How do you cover a patch of greasy side chains when charged groups sit right beside it? That was the problem posed by this site on the tRNA-binding domain of the phenylalanine--tRNA ligase beta subunit from Lactiplantibacillus plantarum. Its leucines, valines and phenylalanines lie largely in loops, among aspartates and a glutamate that need either water or a polar partner.

The target sequence: SEGLKKVVVGHVLTCEPHPDSDHLHVCQVDVGESEPLQIVCGAPNVAAGEKVIVALPNSWIGGHTKIKKSKMRGVPSNGMLCALDELGFDEKLVPKEVADGIFILPDDATPGDPVF

The starting design, a 66-residue minibinder: MFSPIVVRGIEIYSRLTPDALELRFRDYDGNRRRLIFQAEGDALRATLTVRRGDTVTTRVYVVPFQ

Predicted structure:
Amino acid sequence: SEGLKKVVVGHVLTCEPHPDSDHLHVCQVDVGESEPLQIVCGAPNVAAGEKVIVALPNSWIGGHTKIKKSKMRGVPSNGMLCALDELGFDEKLVPKEVADGIFILPDDATPGDPVF
Amino acid sequence: MFSPIVVRGIEIYSRLTPDALELRFRDYDGNRRRLIFQAEGDALRATLTVRRGDTVTTRVYVVPFQ
């Protein structure tokens, strides 16, 4: 589907604390484009070097959440780094064992490839 | 050789193929689980297989992406 094609592999290049938040990080994320995307993330496990699930703007997550370009405490964010439980499945399918923080993809994942 | 990802003390082995994300892990009860996510038309399909001793169960869930 068109929405799933906007859920892609990202590679976190840099991950710096947000200037106006104790919890947010401002990340530069390679998604296979000529320039990285700036994405603000509140997950405790985000770090530079990670391969991640990126929902690009205009993707639909969980069947009813549309991802948009936004500003988070004044800093632009051009997508979302996803946890598995944000994909719209109930906890019996995605238990806490696999849903703590954003999901980290295998190191050999290629930025820009569809995840699904 | 590969290293799993560790989440809350659980080792999760994952593989990304062109059309699926597959996870394998042992849950807190010691049962082996395989969880496969894949696109299917306008939806995301998740297949969970749980092995409890001699018993294997499979559940399929589908979430629309529109």

Every structure and every verdict on binding here was computed, and none was measured. The binder presented six strands to the target and served as the first baseline. Each mutant was built from the current baseline, and its mutations were kept only if it ranked better.

The first mutant paired Arg8His with Arg33Glu and ranked about the same as the start. In a binder loop, His8 kept arginine's contact with target Asp100 and added a hydrogen bond to it. On strand 4, Arg33 had grazed target Lys92 and Pro95, whereas Glu33 put a negative charge near target Glu97. A gain and a penalty may have cancelled.

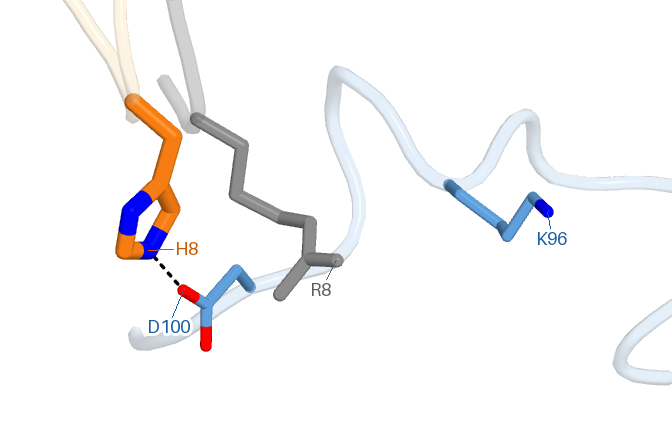
Arg8His, with the old side chain in gray, the new one in orange, and target Lys96 and Asp100 in blue. These views use one predicted model apiece and draw its polar contacts as dashes; the discussion ignores those that don't recur across predictions.

Tyr28His left the predicted binding essentially unchanged. Either ring at this loop position rested against target Glu97, although a backbone hydrogen bond to that residue disappeared with histidine. The bond apparently counted for little.

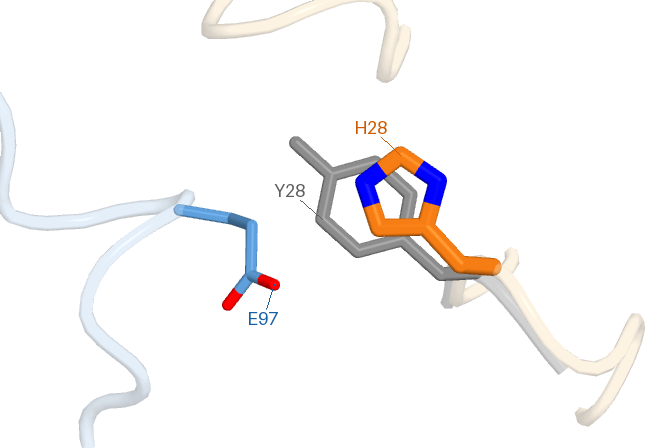
Tyr28His beside target Glu97.

Ala39Ile, Tyr61Val and Phe65Met together also ranked level with the baseline. On strand 4, Ile39 added target Leu4 to alanine's contact with Phe116. On strand 6, Val61 met target Phe89 and Leu93 as tyrosine had. In the terminal loop, Met65 kept target Leu4 and Trp60 but exchanged Ile61 for Ser1. All three side chains remained hydrophobic, which may explain the tolerance.

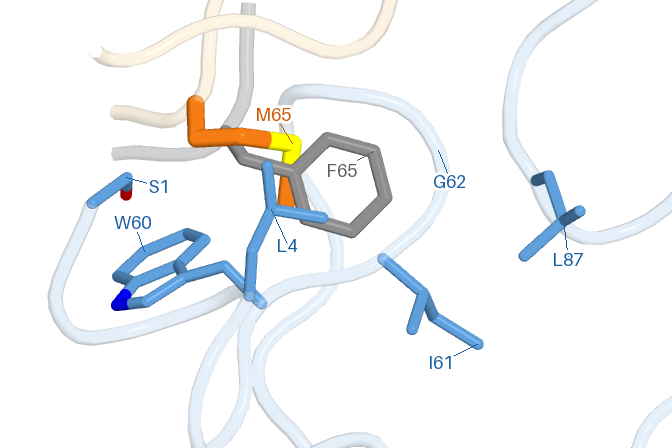
Phe65Met among target Ser1, Leu4, Trp60 and Ile61.

With Ile12His, the design became far less likely to bind, by the model. Ile12, on strand 2, had lain against target Val98. The mutant could not be placed reliably on the target, so its contacts are unknown. A polar ring was plausibly a poor substitute in a spot where two aliphatic side chains had met.

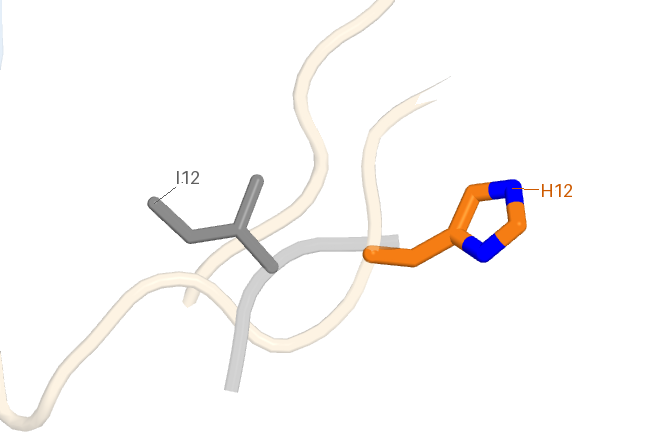
Ile12His, with the old binder laid onto the new pose and no target residue near enough to draw.

Tyr61Gln ranked far better and became the baseline. Glutamine preserved tyrosine's packing against target Phe89 and Leu93 and added a hydrogen bond to the backbone of target Asp90. Its methylene groups can lie along a greasy surface while its amide reaches a polar partner. That combination probably mattered, since the earlier valine had offered only the packing. Elsewhere, binder Phe37 gained contact with target Val94.

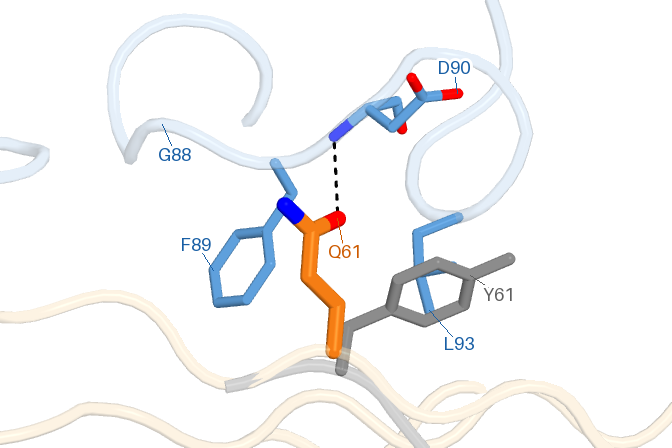
Tyr61Gln with target Gly88, Phe89, Asp90 and Leu93.

Ile12Val made no appreciable difference to the ranking. Although one carbon smaller, valine still reached target Val98. Set beside the histidine result, this suggested that a branched, nonpolar side chain mattered more here than its exact length.

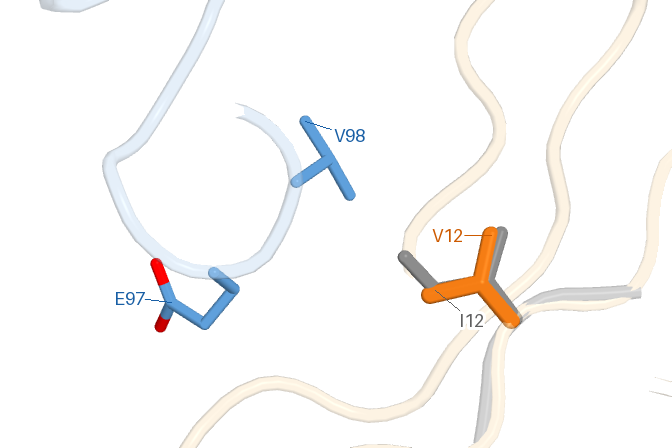
Ile12Val next to target Glu97 and Val98.

A mutant carrying Phe2Trp and Gln66Pro was expected to bind about as well as the baseline. Binder position 2 found no lasting partner with either aromatic ring. At the other end of the chain, Pro66 settled against target Trp60, which glutamine had only brushed, but the closer contact brought no evident benefit.

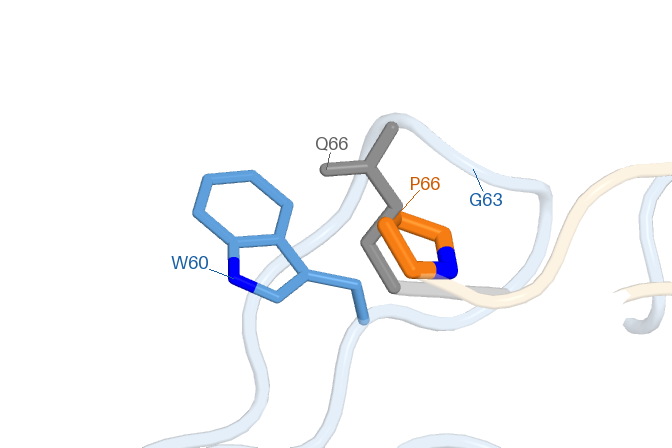
Gln66Pro with target Trp60 and Gly63.

Arg33Val, Ala43Trp and Ala46Asp, made together, ranked far worse. Binder positions 33 and 43 stayed at the fringe, skimming target Pro95 and Leu4 respectively. On strand 5, however, Asp46 put a carboxylate where alanine's methyl group had met target Phe89. Taking water away from a charge is costly, so aspartate was the likeliest culprit, though it was not tested alone.

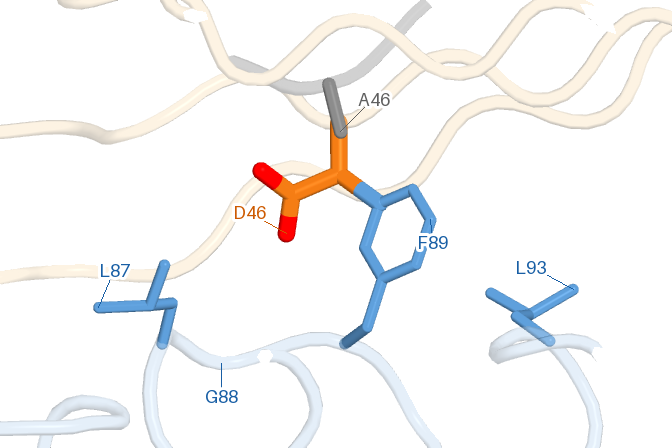
Ala46Asp facing target Leu87, Gly88, Phe89 and Leu93.

The combination of Ala39Arg, Gln61Tyr and Phe65Leu was expected to be a far weaker binder. Arg39 leaned on target Phe116 more than alanine had, but restoring Tyr61 removed the hydrogen bond to target Asp90. Leu65 held only target Trp60, where phenylalanine had also covered Leu4, Ile61 and Leu87. Undoing the earlier gain at position 61 probably contributed, and the other mutations may have added to the loss.

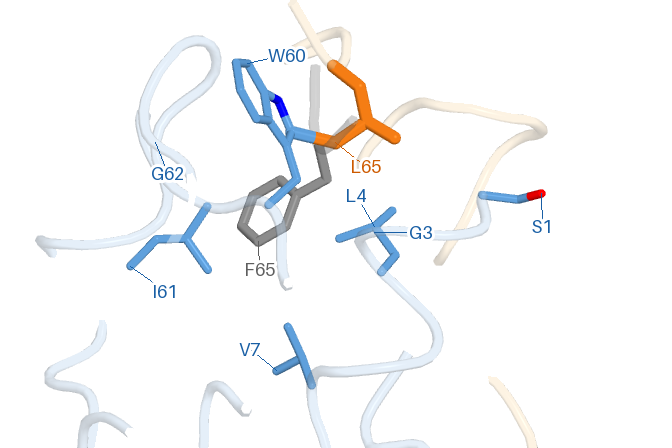
Phe65Leu among target Leu4, Val7, Trp60 and Ile61.

Glu40Asp did not shift the ranking. This strand 4 residue had no consistent contact with the target before or after, and shortening it preserved its charge.

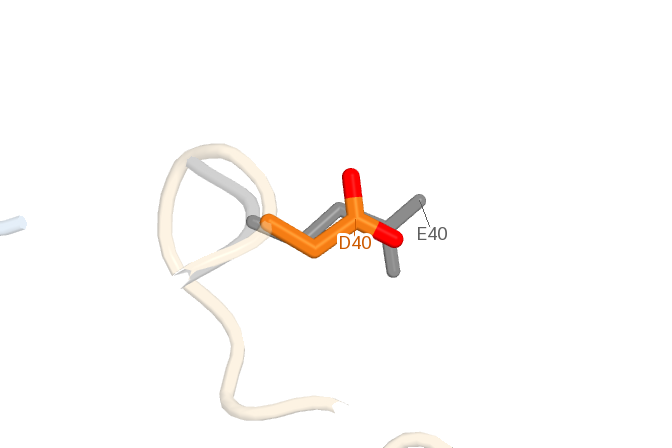
Glu40Asp, with no target residue within drawing distance.

After Gly41Asp, binding was about as likely as before, by the model. The loop glycine had hovered near target Ser1 and Leu4, while aspartate formed a backbone-to-backbone hydrogen bond with Ser1. A bond to the very end of a chain, where mobility tends to be high, may be worth little.

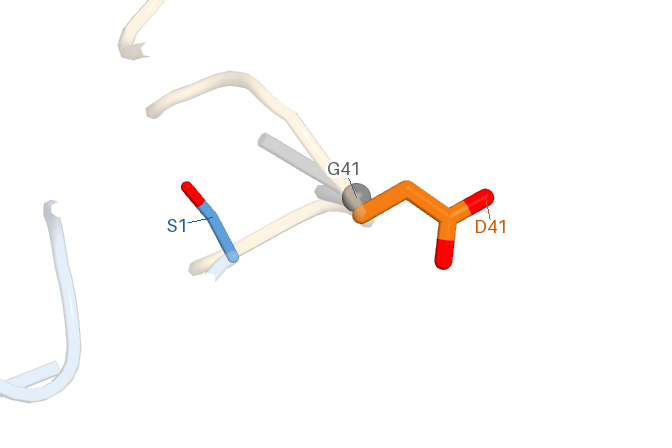
Gly41Asp beside target Ser1.

Gln66Met likewise ranked alongside the baseline. The binder's terminal residue traded glancing contacts with target Gly3 and Trp60 for a backbone hydrogen bond to Ser1. Once again, a bond to the target's first residue came without a gain.

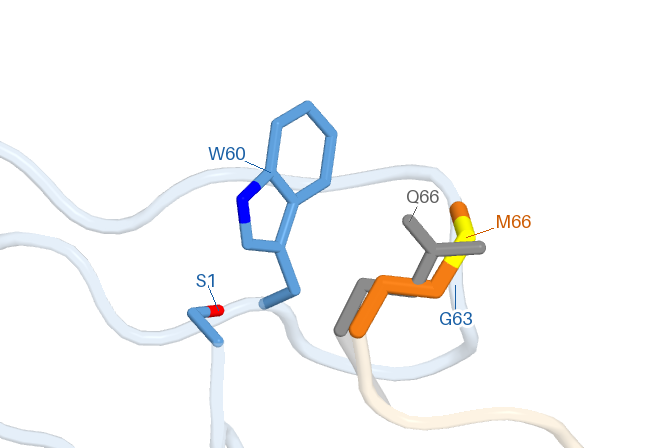
Gln66Met with target Ser1, Trp60 and Gly63.

Ile10Thr and Ala46Leu gave a design expected to be a stronger binder, and both joined Gln61 in the baseline. On strand 2, Thr10 stayed against target Glu97, offering that acid a more polar neighbor than isoleucine. Leu46 kept alanine's contact with target Phe89 and extended to Leu93. Fuller coverage of this greasy patch would fit both this result and the poor showing of the Asp46 mutant, but the two mutations' shares could not be separated.

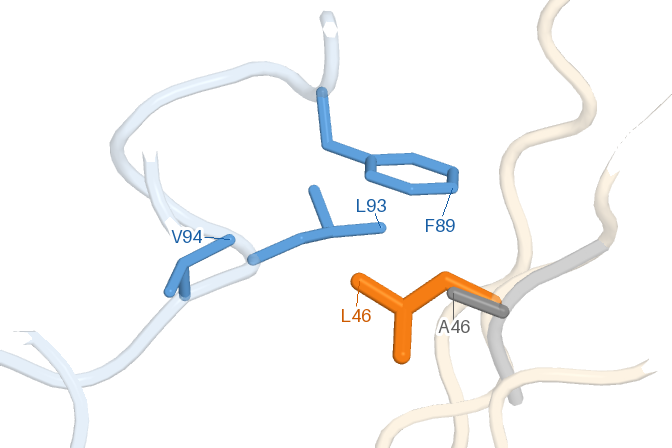
Ala46Leu facing target Phe89, Leu93 and Val94.

Leu44Phe ranked far worse. On strand 5, leucine had nestled among target Leu4, Phe89 and Phe116, and phenylalanine touched all of these plus Leu87. The local contacts alone did not explain the drop. The larger, rigid ring may have disturbed how the binder sat, as hinted by binder Ile5 losing target Ile104 and binder Leu16 losing target Ala109.

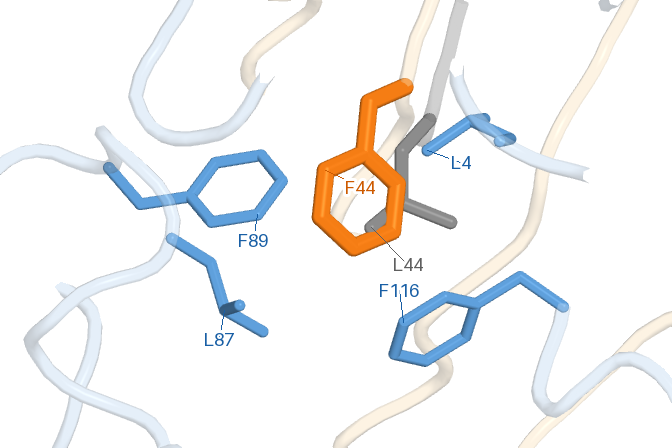
Leu44Phe amid target Leu4, Leu87, Phe89 and Phe116.

Ile5Gln, Glu11Pro and Gln66Pro made binding slightly more likely, by the model, and all three were carried forward. On strand 1, Gln5 replaced isoleucine's packing against target Ile104 with a hydrogen bond to that residue's backbone. Binder position 11, on strand 2, remained without a stable partner. Pro66 gave up a backbone hydrogen bond with target Gly3, kept Trp60 and added Gly63. Since proline had shown no benefit there in an earlier pairing, Gln5 was a plausible but unproven source of the small gain.

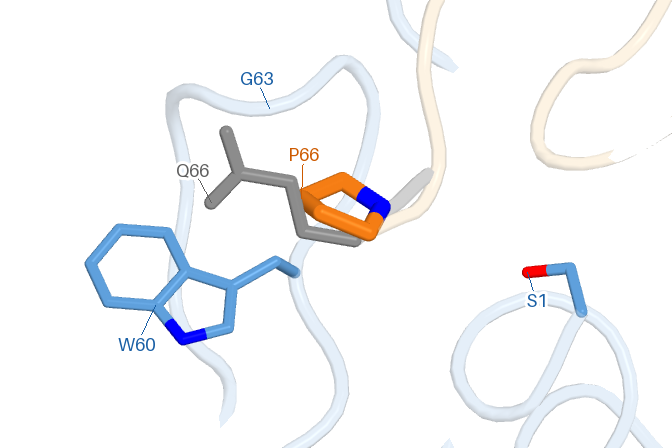
Gln66Pro near target Ser1, Trp60 and Gly63.

The mutant with Pro18Phe, Leu35Val and Phe65Leu ranked worse than this new baseline. Binder loop residue 18 still only skirted target Pro114 and Phe116, and Val35, on strand 4, retained leucine's contact with target Pro95. Leu65 kept target Gly3 and Leu4 and picked up Trp60, but lost Val7, Ile61 and Leu87. Both mutants containing Leu65 had thus lost ground, suggesting that leucine covered this patch poorly, although each carried other mutations.

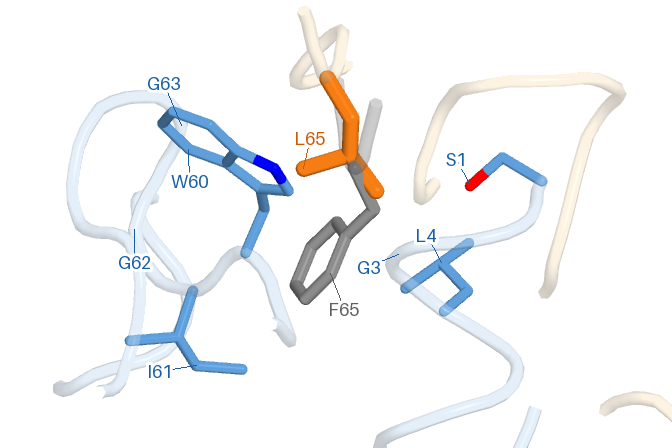
Phe65Leu with target Gly3, Leu4, Trp60 and Ile61.

Combining Val7Lys, Leu35Ala and Leu44Ile produced what was expected to be a weaker binder. On strand 1, binder Val7 had hardly engaged the target, whereas Lys7 lay on target Val98 and hydrogen-bonded to the backbones of Asp100 and Ile102. Ala35, however, no longer reached target Pro95. Ile44 kept target Phe89 and Phe116 and added Leu4, while binder Phe37 lost target Leu87. Lost packing or isoleucine's different branching may have outweighed the new bonds.

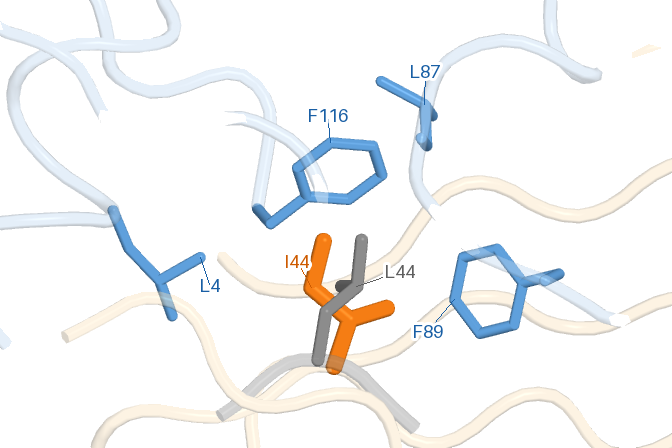
Leu44Ile amid target Leu4, Leu87, Phe89 and Phe116.

Val6Ile with Ile12Val ranked much like the baseline. Binder position 6, on strand 1, made no sustained contact in either form. Val12 again took over isoleucine's contact with target Val98, supporting the idea that either side chain could serve.

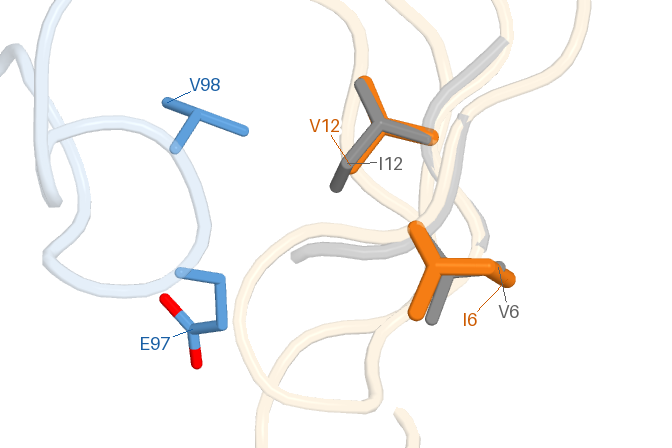
Ile12Val and Val6Ile, shown with target Glu97 and Val98.

Leu48Ala left the design no more or less likely to bind, by the model. Even alanine at this strand 5 position touched target Leu93, and binder Gln61 gained a contact with the same residue. Leucine's extra bulk seemed dispensable here.

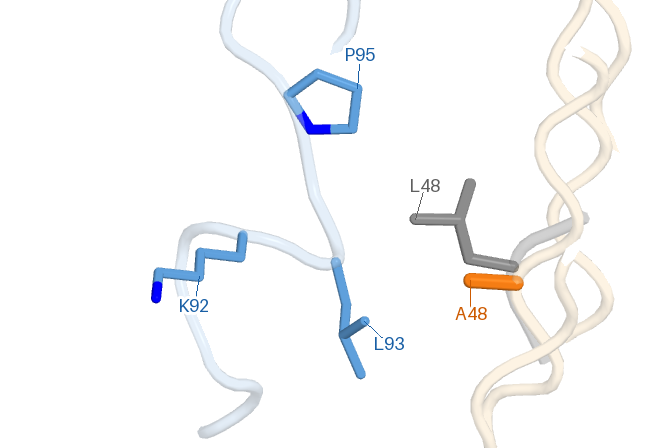
Leu48Ala beside target Lys92, Leu93 and Pro95.

The best design overall therefore carried Ile5Gln, Ile10Thr, Glu11Pro, Ala46Leu, Tyr61Gln and Gln66Pro. It ranked far better than the start, and its interface was predicted with confidence.

Its sequence: MFSPQVVRGTPIYSRLTPDALELRFRDYDGNRRRLIFQAEGDALRLTLTVRRGDTVTTRVQVVPFP

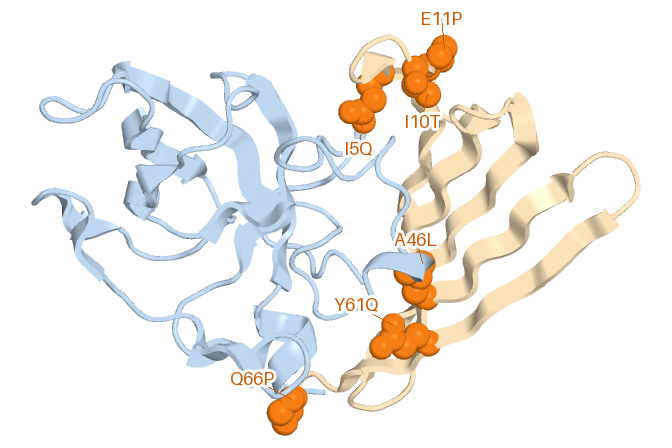
The final complex, with the target in pale blue, the binder in pale orange, and side chains that differ from the start as orange spheres.

For this target, the predictions favored a well-fitted hydrophobic face. Binder Leu16, Leu21, Leu23 and Phe37, which were never varied, covered the surface around target Leu84, Phe103, Val115 and Phe116. Among the positions tested, the preferred residues were isoleucine or valine at 12 against target Val98, leucine at 44 against target Phe89 and Phe116, and probably leucine at 46 against target Phe89 and Leu93. Phenylalanine at binder position 65 spanned target Leu4, Ile61 and Leu87, with methionine tolerated in one combination.

The predictions also favored polar side chains that could reach the target's backbone beside this greasy surface. The clearest case was Gln61 bonding to target Asp90, with weaker evidence for Gln5 at target Ile104. Extra hydrogen bonds did not always help, notably those to target Ser1. The choices most clearly disfavored in the binder were histidine at 12 and phenylalanine at 44. Aspartate at 46, leucine at 65 and smaller side chains at 35 also looked worth avoiding, though they were only tested alongside other mutations.